Substitutions in an antibody Fv directed at an SPW repeat

The target is an SPW repeat from Ruegeria: MRKPIPPRKWLLAAMGIWLVLSPFLLFREETLLQGMAESEALVFMAAGFGALVMAGAGDRSHLLARVAPVSALGASLIAAPATLSFTGHIVATANAWLSGSALIALAVWEVKASRRLRAIS

The starting Fv has a heavy chain (HC) and a light chain (LC), each numbered sequentially: VH: QVQLVQSGAEVKKPGASVKVSCKASGYIFFHFPIHWVRQAPGQGLEWMGQIYQFFGLTSYHQNFKDRVTMTRDTSISTAYMELSRLRSDDTAVYYCARNHGHGGGGGAFAIWGQGTTVTVSS VL: DIVMSQSPSSLSASVGDRVTITCKSSQSLYDSSYGRNLLAWYQQKPGKSPKLLIYWASTLESGVPDRFSGSGSGTDFTLTISSLQPEDFATYYCQQSRGPPTFGQGTKLEIK

Here is the predicted structure of the unmutated complex.
Amino acid sequence: MRKPIPPRKWLLAAMGIWLVLSPFLLFREETLLQGMAESEALVFMAAGFGALVMAGAGDRSHLLARVAPVSALGASLIAAPATLSFTGHIVATANAWLSGSALIALAVWEVKASRRLRAIS
Amino acid sequence: QVQLVQSGAEVKKPGASVKVSCKASGYIFFHFPIHWVRQAPGQGLEWMGQIYQFFGLTSYHQNFKDRVTMTRDTSISTAYMELSRLRSDDTAVYYCARNHGHGGGGGAFAIWGQGTTVTVSS
Amino acid sequence: DIVMSQSPSSLSASVGDRVTITCKSSQSLYDSSYGRNLLAWYQQKPGKSPKLLIYWASTLESGVPDRFSGSGSGTDFTLTISSLQPEDFATYYCQQSRGPPTFGQGTKLEIK
Repeated sequence: MRKPIPPRKWLLAAMGIWLVLSPFLLFREETLLQGMAESEALVFMAAGFGALVMAGAGDRSHLLARVAPVSALGASLIAAPATLSFTGHIVATANAWLSGSALIALAVWEVKASRRLRAIS
Repeated sequence: QVQLVQSGAEVKKPGASVKVSCKASGYIFFHFPIHWVRQAPGQGLEWMGQIYQFFGLTSYHQNFKDRVTMTRDTSISTAYMELSRLRSDDTAVYYCARNHGHGGGGGAFAIWGQGTTVTVSS
Repeated sequence: DIVMSQSPSSLSASVGDRVTITCKSSQSLYDSSYGRNLLAWYQQKPGKSPKLLIYWASTLESGVPDRFSGSGSGTDFTLTISSLQPEDFATYYCQQSRGPPTFGQGTKLEIK
């Protein structure tokens, strides 16, 4: 009997979709066409694709294998404005910090959910 | 250091084509588009268009869209601008330029090539 | 295209003078995602490429002397040189990037 997909997987997929679409929803068309935010757009689309791949992957038995990639992605997004020099782009920086923090929150939720399952068993 | 180095001066006859190169160094080439800006003698600056390096997508100013082709070769970090059906009023210095690294500088051009003089004369 | 109009077209001044160059756009240059006006100022000396002085209307580019300053918002912008130096002889351009980039016609600054 298959278990329902946990809410954390659905939220990770939703974050992935948001990140892929976010340059097109948050940035003006002229900004994208002139390439003024190419680094921002690339990092969000790559991170969003990575999140979608993680959401579609089968369950891994080890907690670290489930949590570490999501945490690393979140940390990378939080660091991205400084490492890719787009801190002056307010909307992109906010998206990176909020999305990165949300991914870390999902990783924390996975740890807490895993502890709850061990406590029941 | 970040720099853009352009090809040398060209002399062309009306009706010919010219292809100017712009070699980038000191940064990751596909992270920034290359813009092309020209300046006729004694005149101001005129934006011609730009090319995204990663996808090769272009955006041309309406005045040039039927005569200009912008391409790149990512393996040698070089962008190209080709202007066809040259006229005497295409005599100008042609620059390549890159956006500022600080949030794109809002579209400001922080890095400029040295310029390529193209003279069109009969 | 957004039209950029500079004033004056040319200007003569002495070393030490305060110089003001204005730039007016046909549309607002404010961009809410940057929280800034998308206007830049350039200096160009004869035979040389343009040099960026100011971006986002008022942010001084690294390595540019602090005698240069930019101000204004919306459609009206000003470049100020607080104490003119001999090396400031050049032509100055404003440029917008709220739409496809366009430049002002230039202001030629001559030292008396």

All structures and binding effects here are model predictions, and experiments might show something different.

With leucine in place of HC His31, predicted binding to the target is enhanced. In CDR-H1, the histidine only grazes target Glu38 and Ser39, whereas leucine rests against Ser39. The nonpolar side chain seems to fit this helix surface better, although HC His35 loses its packing on target Gln34. This variant becomes the parent sequence.

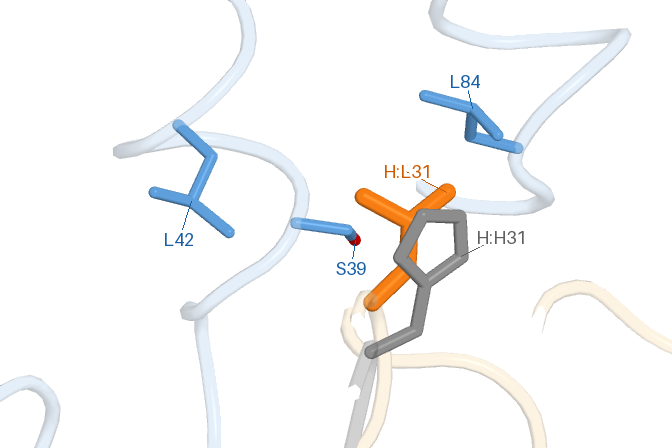
Leucine (orange) in place of HC His31 (gray), with target Ser39, Leu42 and Leu84 in blue. The close-ups each come from a single predicted structure, whose polar contacts are dashed; some don't hold up in repeat predictions, and the text doesn't count them.

For threonine in place of HC Gln53, computed binding goes up. This CDR-H2 position advances from marginal contact with target Glu38 to a hydrogen bond through its own backbone. HC Phe55 also gains packing on target Leu42, and HC Ser59 bonds to the backbone of target Leu33, suggesting that the whole loop sits better. Threonine is carried forward.

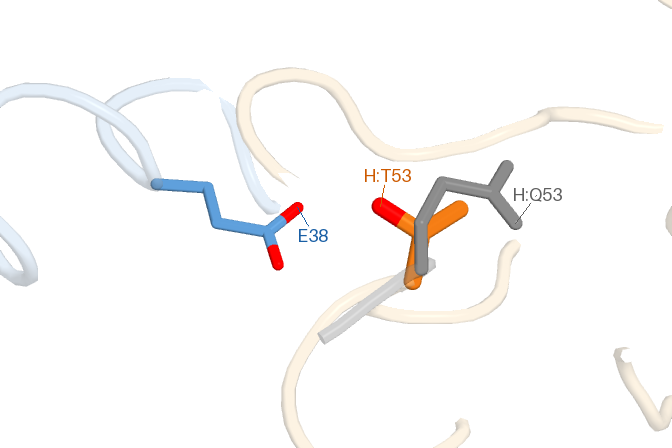
Threonine in place of HC Gln53, with target Glu38.

In a word, the prediction for lysine in place of LC Pro100 is worse. Either residue in CDR-L3 merely brushes target Gln34, so direct contact does not explain the result. Across the interface, HC Tyr52 gains contact with target Leu33, but the hydrogen bonds from HC Thr53 and Ser59 disappear. Proline, which may help shape its loop, stays.

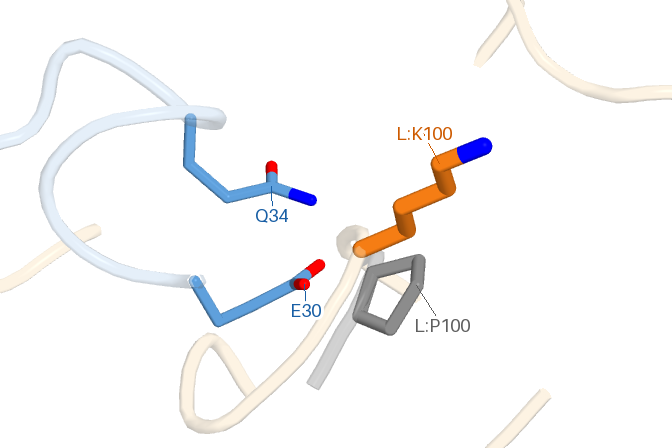
Lysine in place of LC Pro100, with target Glu30 and Gln34.

With phenylalanine in place of HC Gly104, the modelled hold on the target loosens greatly. The CDR-H3 glycine lies just within reach of target Met36, and the variant has no reliable bound arrangement. The loop may lack room for a ring or need glycine's backbone freedom. The parent sequence is kept.

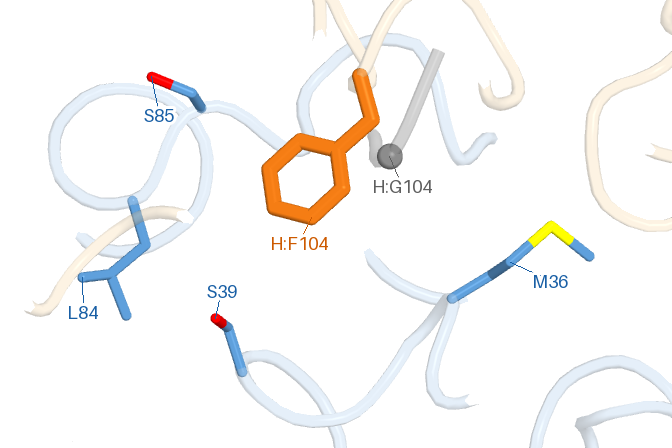
Phenylalanine in place of HC Gly104, with target Met36, Ser39, Leu84 and Ser85.

A variant with leucine in place of LC Tyr34 and isoleucine in place of LC Leu38 is expected to bind far more loosely than the parent sequence. In the parent CDR-L1, Tyr34 lies against target Met36 and His89, while LC Leu38 skims target Arg28 and Met36. The variant cannot be placed confidently, and the effects of its substitutions cannot be separated. Neither is retained.

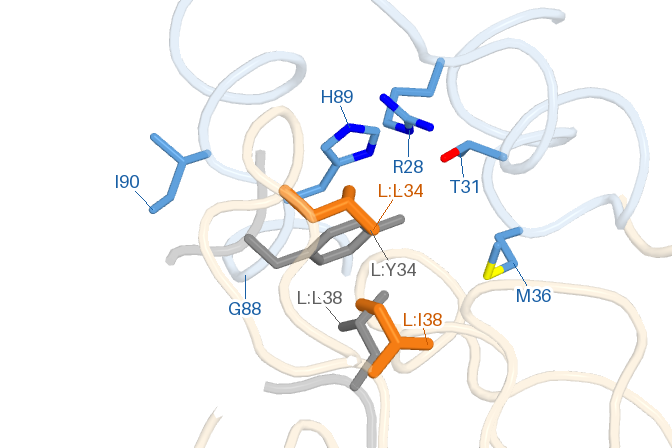
Leucine and isoleucine in place of LC Tyr34 and Leu38, with target Arg28, Met36 and His89.

With serine in place of HC Gly103 and threonine in place of LC Gly99, predicted binding is greatly enhanced. In CDR-H3, serine preserves the backbone hydrogen bond with target Ser85, packs against target Phe86 and Gly88, and bonds to the Gly88 backbone. In CDR-L3, threonine preserves the backbone bond to target Gln34 and adds packing on target Glu30. Elsewhere, LC Tyr34 gains a hydrogen bond to target His89, and HC Ser59 settles against target Leu33. Small hydroxyl side chains appear to fill space that the glycines left empty, though neither can be credited alone. Both enter the parent sequence.

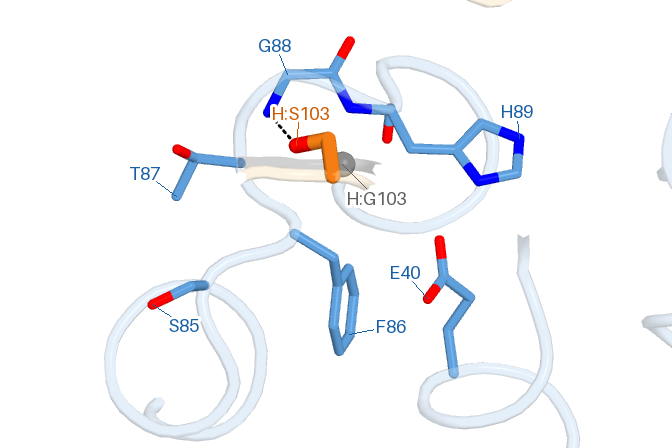
Serine in place of HC Gly103, with target Ser85, Phe86 and Gly88.

For leucine in place of HC Tyr52, computed binding goes down. The CDR-H2 tyrosine covers target Gly35 and Glu38 and hydrogen bonds to the backbone of target Leu32. Leucine, shorter and without a hydroxyl, keeps only the Glu38 contact, and the bonds from LC Ser97 and Thr99 to target Gln34 also lapse. Tyrosine is retained.

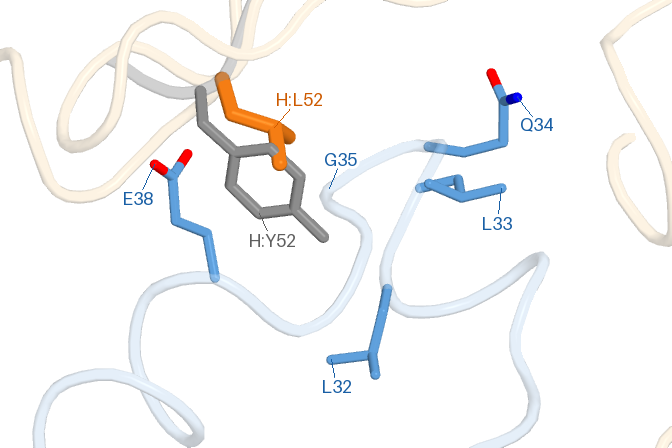
Leucine in place of HC Tyr52, with target Leu32, Gly35 and Glu38.

Arginine in place of LC Pro101 is, in short, predicted to be worse. The CDR-L3 proline sits against target Gln34, and arginine trades this packing for hydrogen bonds. HC Asn99 gains a bond to the backbone of target Gly35, but those from HC His35 to target Gln34 and LC Tyr34 to target His89 are lost. The new polar contacts apparently fail to repay the disturbance, and proline stays.

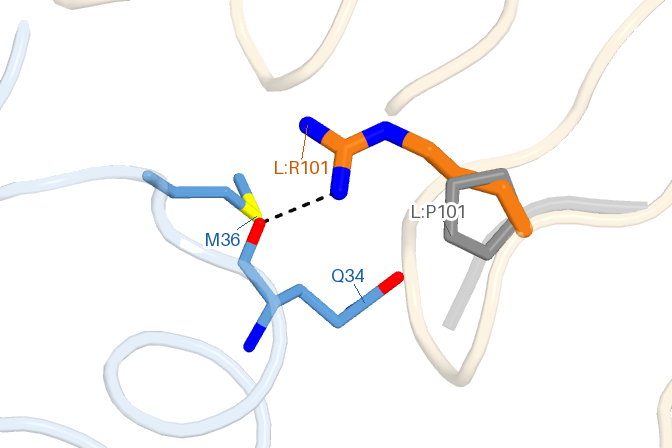
Arginine in place of LC Pro101, with target Gln34 and Met36.

With arginine in place of HC Gly104 and threonine in place of LC Asp31, the modelled hold loosens sharply. Where glycine hardly met the target, arginine forms a hydrogen bond to target Ser39 and a salt bridge with target Glu40. In CDR-L1, however, neutral threonine gives up aspartate's salt bridge with target Arg28 and only grazes target Glu30. HC His35, Phe55 and Ser59 lose contacts too. Either substitution could be responsible, and both are dropped.

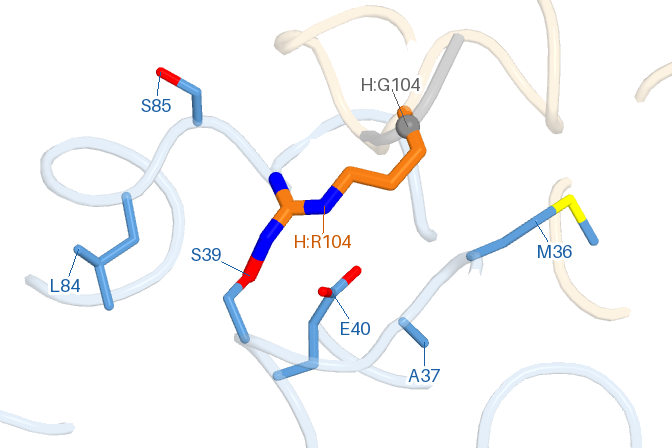
Arginine in place of HC Gly104, with target Met36, Ser39 and Glu40.

Histidine in place of HC Pro33, together with isoleucine in place of HC Thr53, is expected to give far looser binding than the parent sequence. The CDR-H1 proline rests on target Gly35, and the threonine backbone bonds to target Glu38. Larger residues may crowd this close approach, but the variant yields no dependable complex in which to check. The parent sequence stands.

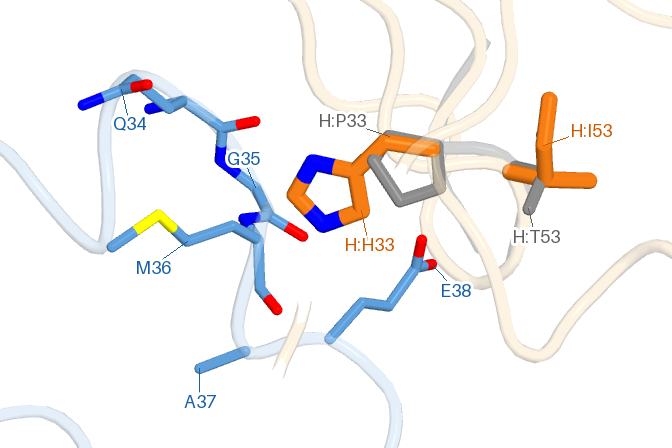
Histidine and isoleucine in place of HC Pro33 and Thr53, overlaid on the parent pose, with target Gly35 and Glu38.

With tyrosine in place of LC Arg98, predicted binding is reduced. The CDR-L3 arginine lies near target Arg28, so removing a like charge might seem helpful, and tyrosine keeps both the packing and the backbone hydrogen bond. The cost may be indirect, since HC Ser59 loses its packing on target Leu33 and LC Tyr34 its bond to target His89. Arginine remains.

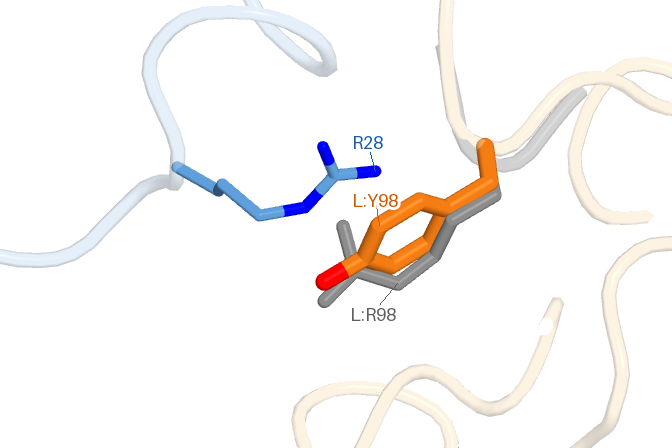
Tyrosine in place of LC Arg98, with target Arg28.

For tyrosine in place of HC Gln50, computed binding goes down. The CDR-H2 glutamine bonds to the backbone of target Leu33 and lies against target Gln34. Tyrosine bonds to target Leu32 instead and extends its packing to target Gly35. HC His35 switches its bond from target Gln34 to Gly35, and HC Ser59 releases target Leu33. The ring seems to displace a well-matched polar network, and glutamine is kept.

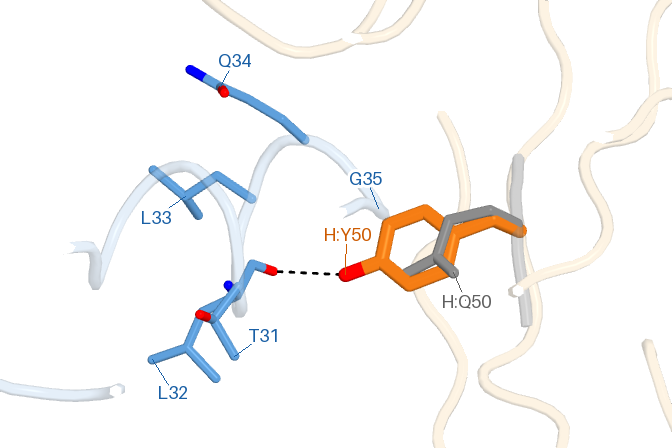
Tyrosine in place of HC Gln50, with target Leu32, Leu33, Gln34 and Gly35.

Put briefly, the prediction for lysine in place of HC Phe30 is much worse. Both CDR-H1 residues scarcely reach target Glu38 and Leu42, so their own contacts offer no explanation. HC Thr53, Phe55 and Ser59 all lose target contacts, suggesting that the phenylalanine helps support neighbouring CDR-H2. The substitution is discarded.

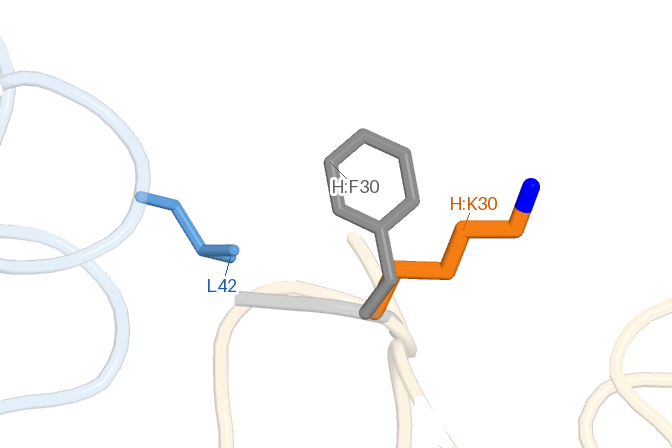
Lysine in place of HC Phe30, with target Leu42.

With phenylalanine in place of LC Tyr34, the modelled hold loosens greatly. The ring still meets target His89 but cannot hydrogen bond to it, and its other contact moves from target Met36 to Thr31. New hydrogen bonds appear elsewhere, while HC Thr53 and Ser59 lose contacts. The hydroxyl probably helps position the ring as well as supplying a bond, since other variants lose that bond at less cost. Tyrosine stays.

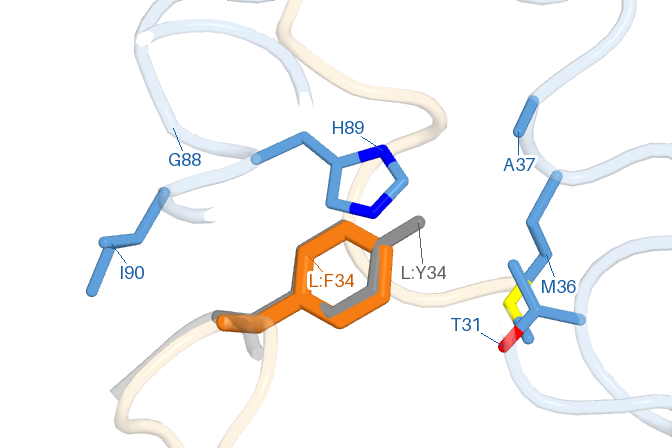
Phenylalanine in place of LC Tyr34, with target Thr31, Met36 and His89.

A variant with valine in place of HC Ser103 and serine in place of LC Thr99 is expected to bind far more loosely than the parent sequence. Valine, branched and lacking a hydroxyl, leaves target Ser85, Phe86 and Gly88 for target Ser39. LC Ser99 makes no steady contact where threonine met target Glu30 and Gln34. The Fv shifts, and HC Leu31, His35 and Gln50 lose contacts. The loss cannot be assigned to either substitution, and neither is kept.

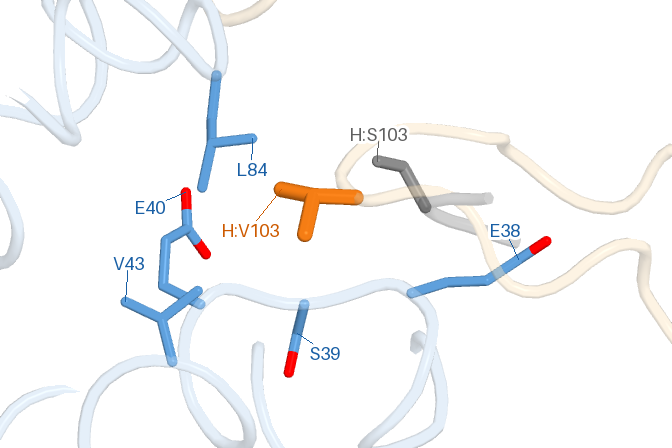
Valine in place of HC Ser103, with the parent overlaid on the variant's pose, beside target Glu38, Ser39 and Glu40.

With glycine in place of LC Ser97, predicted binding is greatly reduced. The serine bonds to target Gln34 through its backbone, which glycine could do in principle, yet no trustworthy bound structure emerges. Added flexibility may unsettle CDR-L3. Serine is retained.

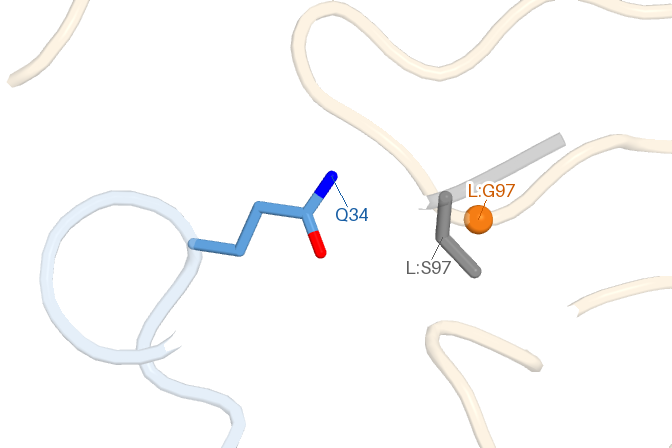
Glycine in place of LC Ser97, with target Gln34.

The best design therefore carries HC Leu31, HC Thr53, HC Ser103 and LC Thr99. Its interface is modelled with confidence, and it is predicted to bind far better than the starting Fv. Its sequence is: VH: QVQLVQSGAEVKKPGASVKVSCKASGYIFFLFPIHWVRQAPGQGLEWMGQIYTFFGLTSYHQNFKDRVTMTRDTSISTAYMELSRLRSDDTAVYYCARNHGHSGGGGAFAIWGQGTTVTVSS VL: DIVMSQSPSSLSASVGDRVTITCKSSQSLYDSSYGRNLLAWYQQKPGKSPKLLIYWASTLESGVPDRFSGSGSGTDFTLTISSLQPEDFATYYCQQSRTPPTFGQGTKLEIK

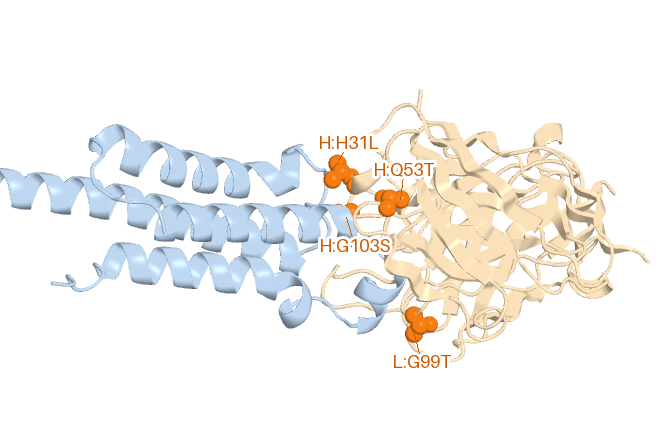
The final complex, with the target pale blue, the binder pale orange and side chains that differ from the start as orange spheres.

The predictions favor a binder that fits closely around target Leu32 to Gly35 and satisfies its exposed backbone. HC His35, Gln50, Tyr52 and Ser59 supply polar side chains, HC Pro33 and LC Pro101 supply compact packing, and the backbones of LC Ser97 and Thr99 hold target Gln34. Along target Glu38 to Met45, the preferred arrangement has leucine at HC 31, threonine at HC 53 and aromatic rings at HC 54 and 55, apparently supported by HC Phe30. The target loop from Ser85 to His89 suits hydroxyl groups, from LC Tyr34 and from HC Ser103, the latter favored jointly with LC Thr99. Target Arg28 is met by the acidic LC Asp31.

The predictions disfavor bulk at HC 50 and 104, loss of either tyrosine at HC 52 or LC 34, lysine at HC 30, tyrosine at LC 98, glycine at LC 97 and basic residues in place of the CDR-L3 prolines. In general, they reward modest side chains that add packing while leaving the existing hydrogen bonds to the target largely in place.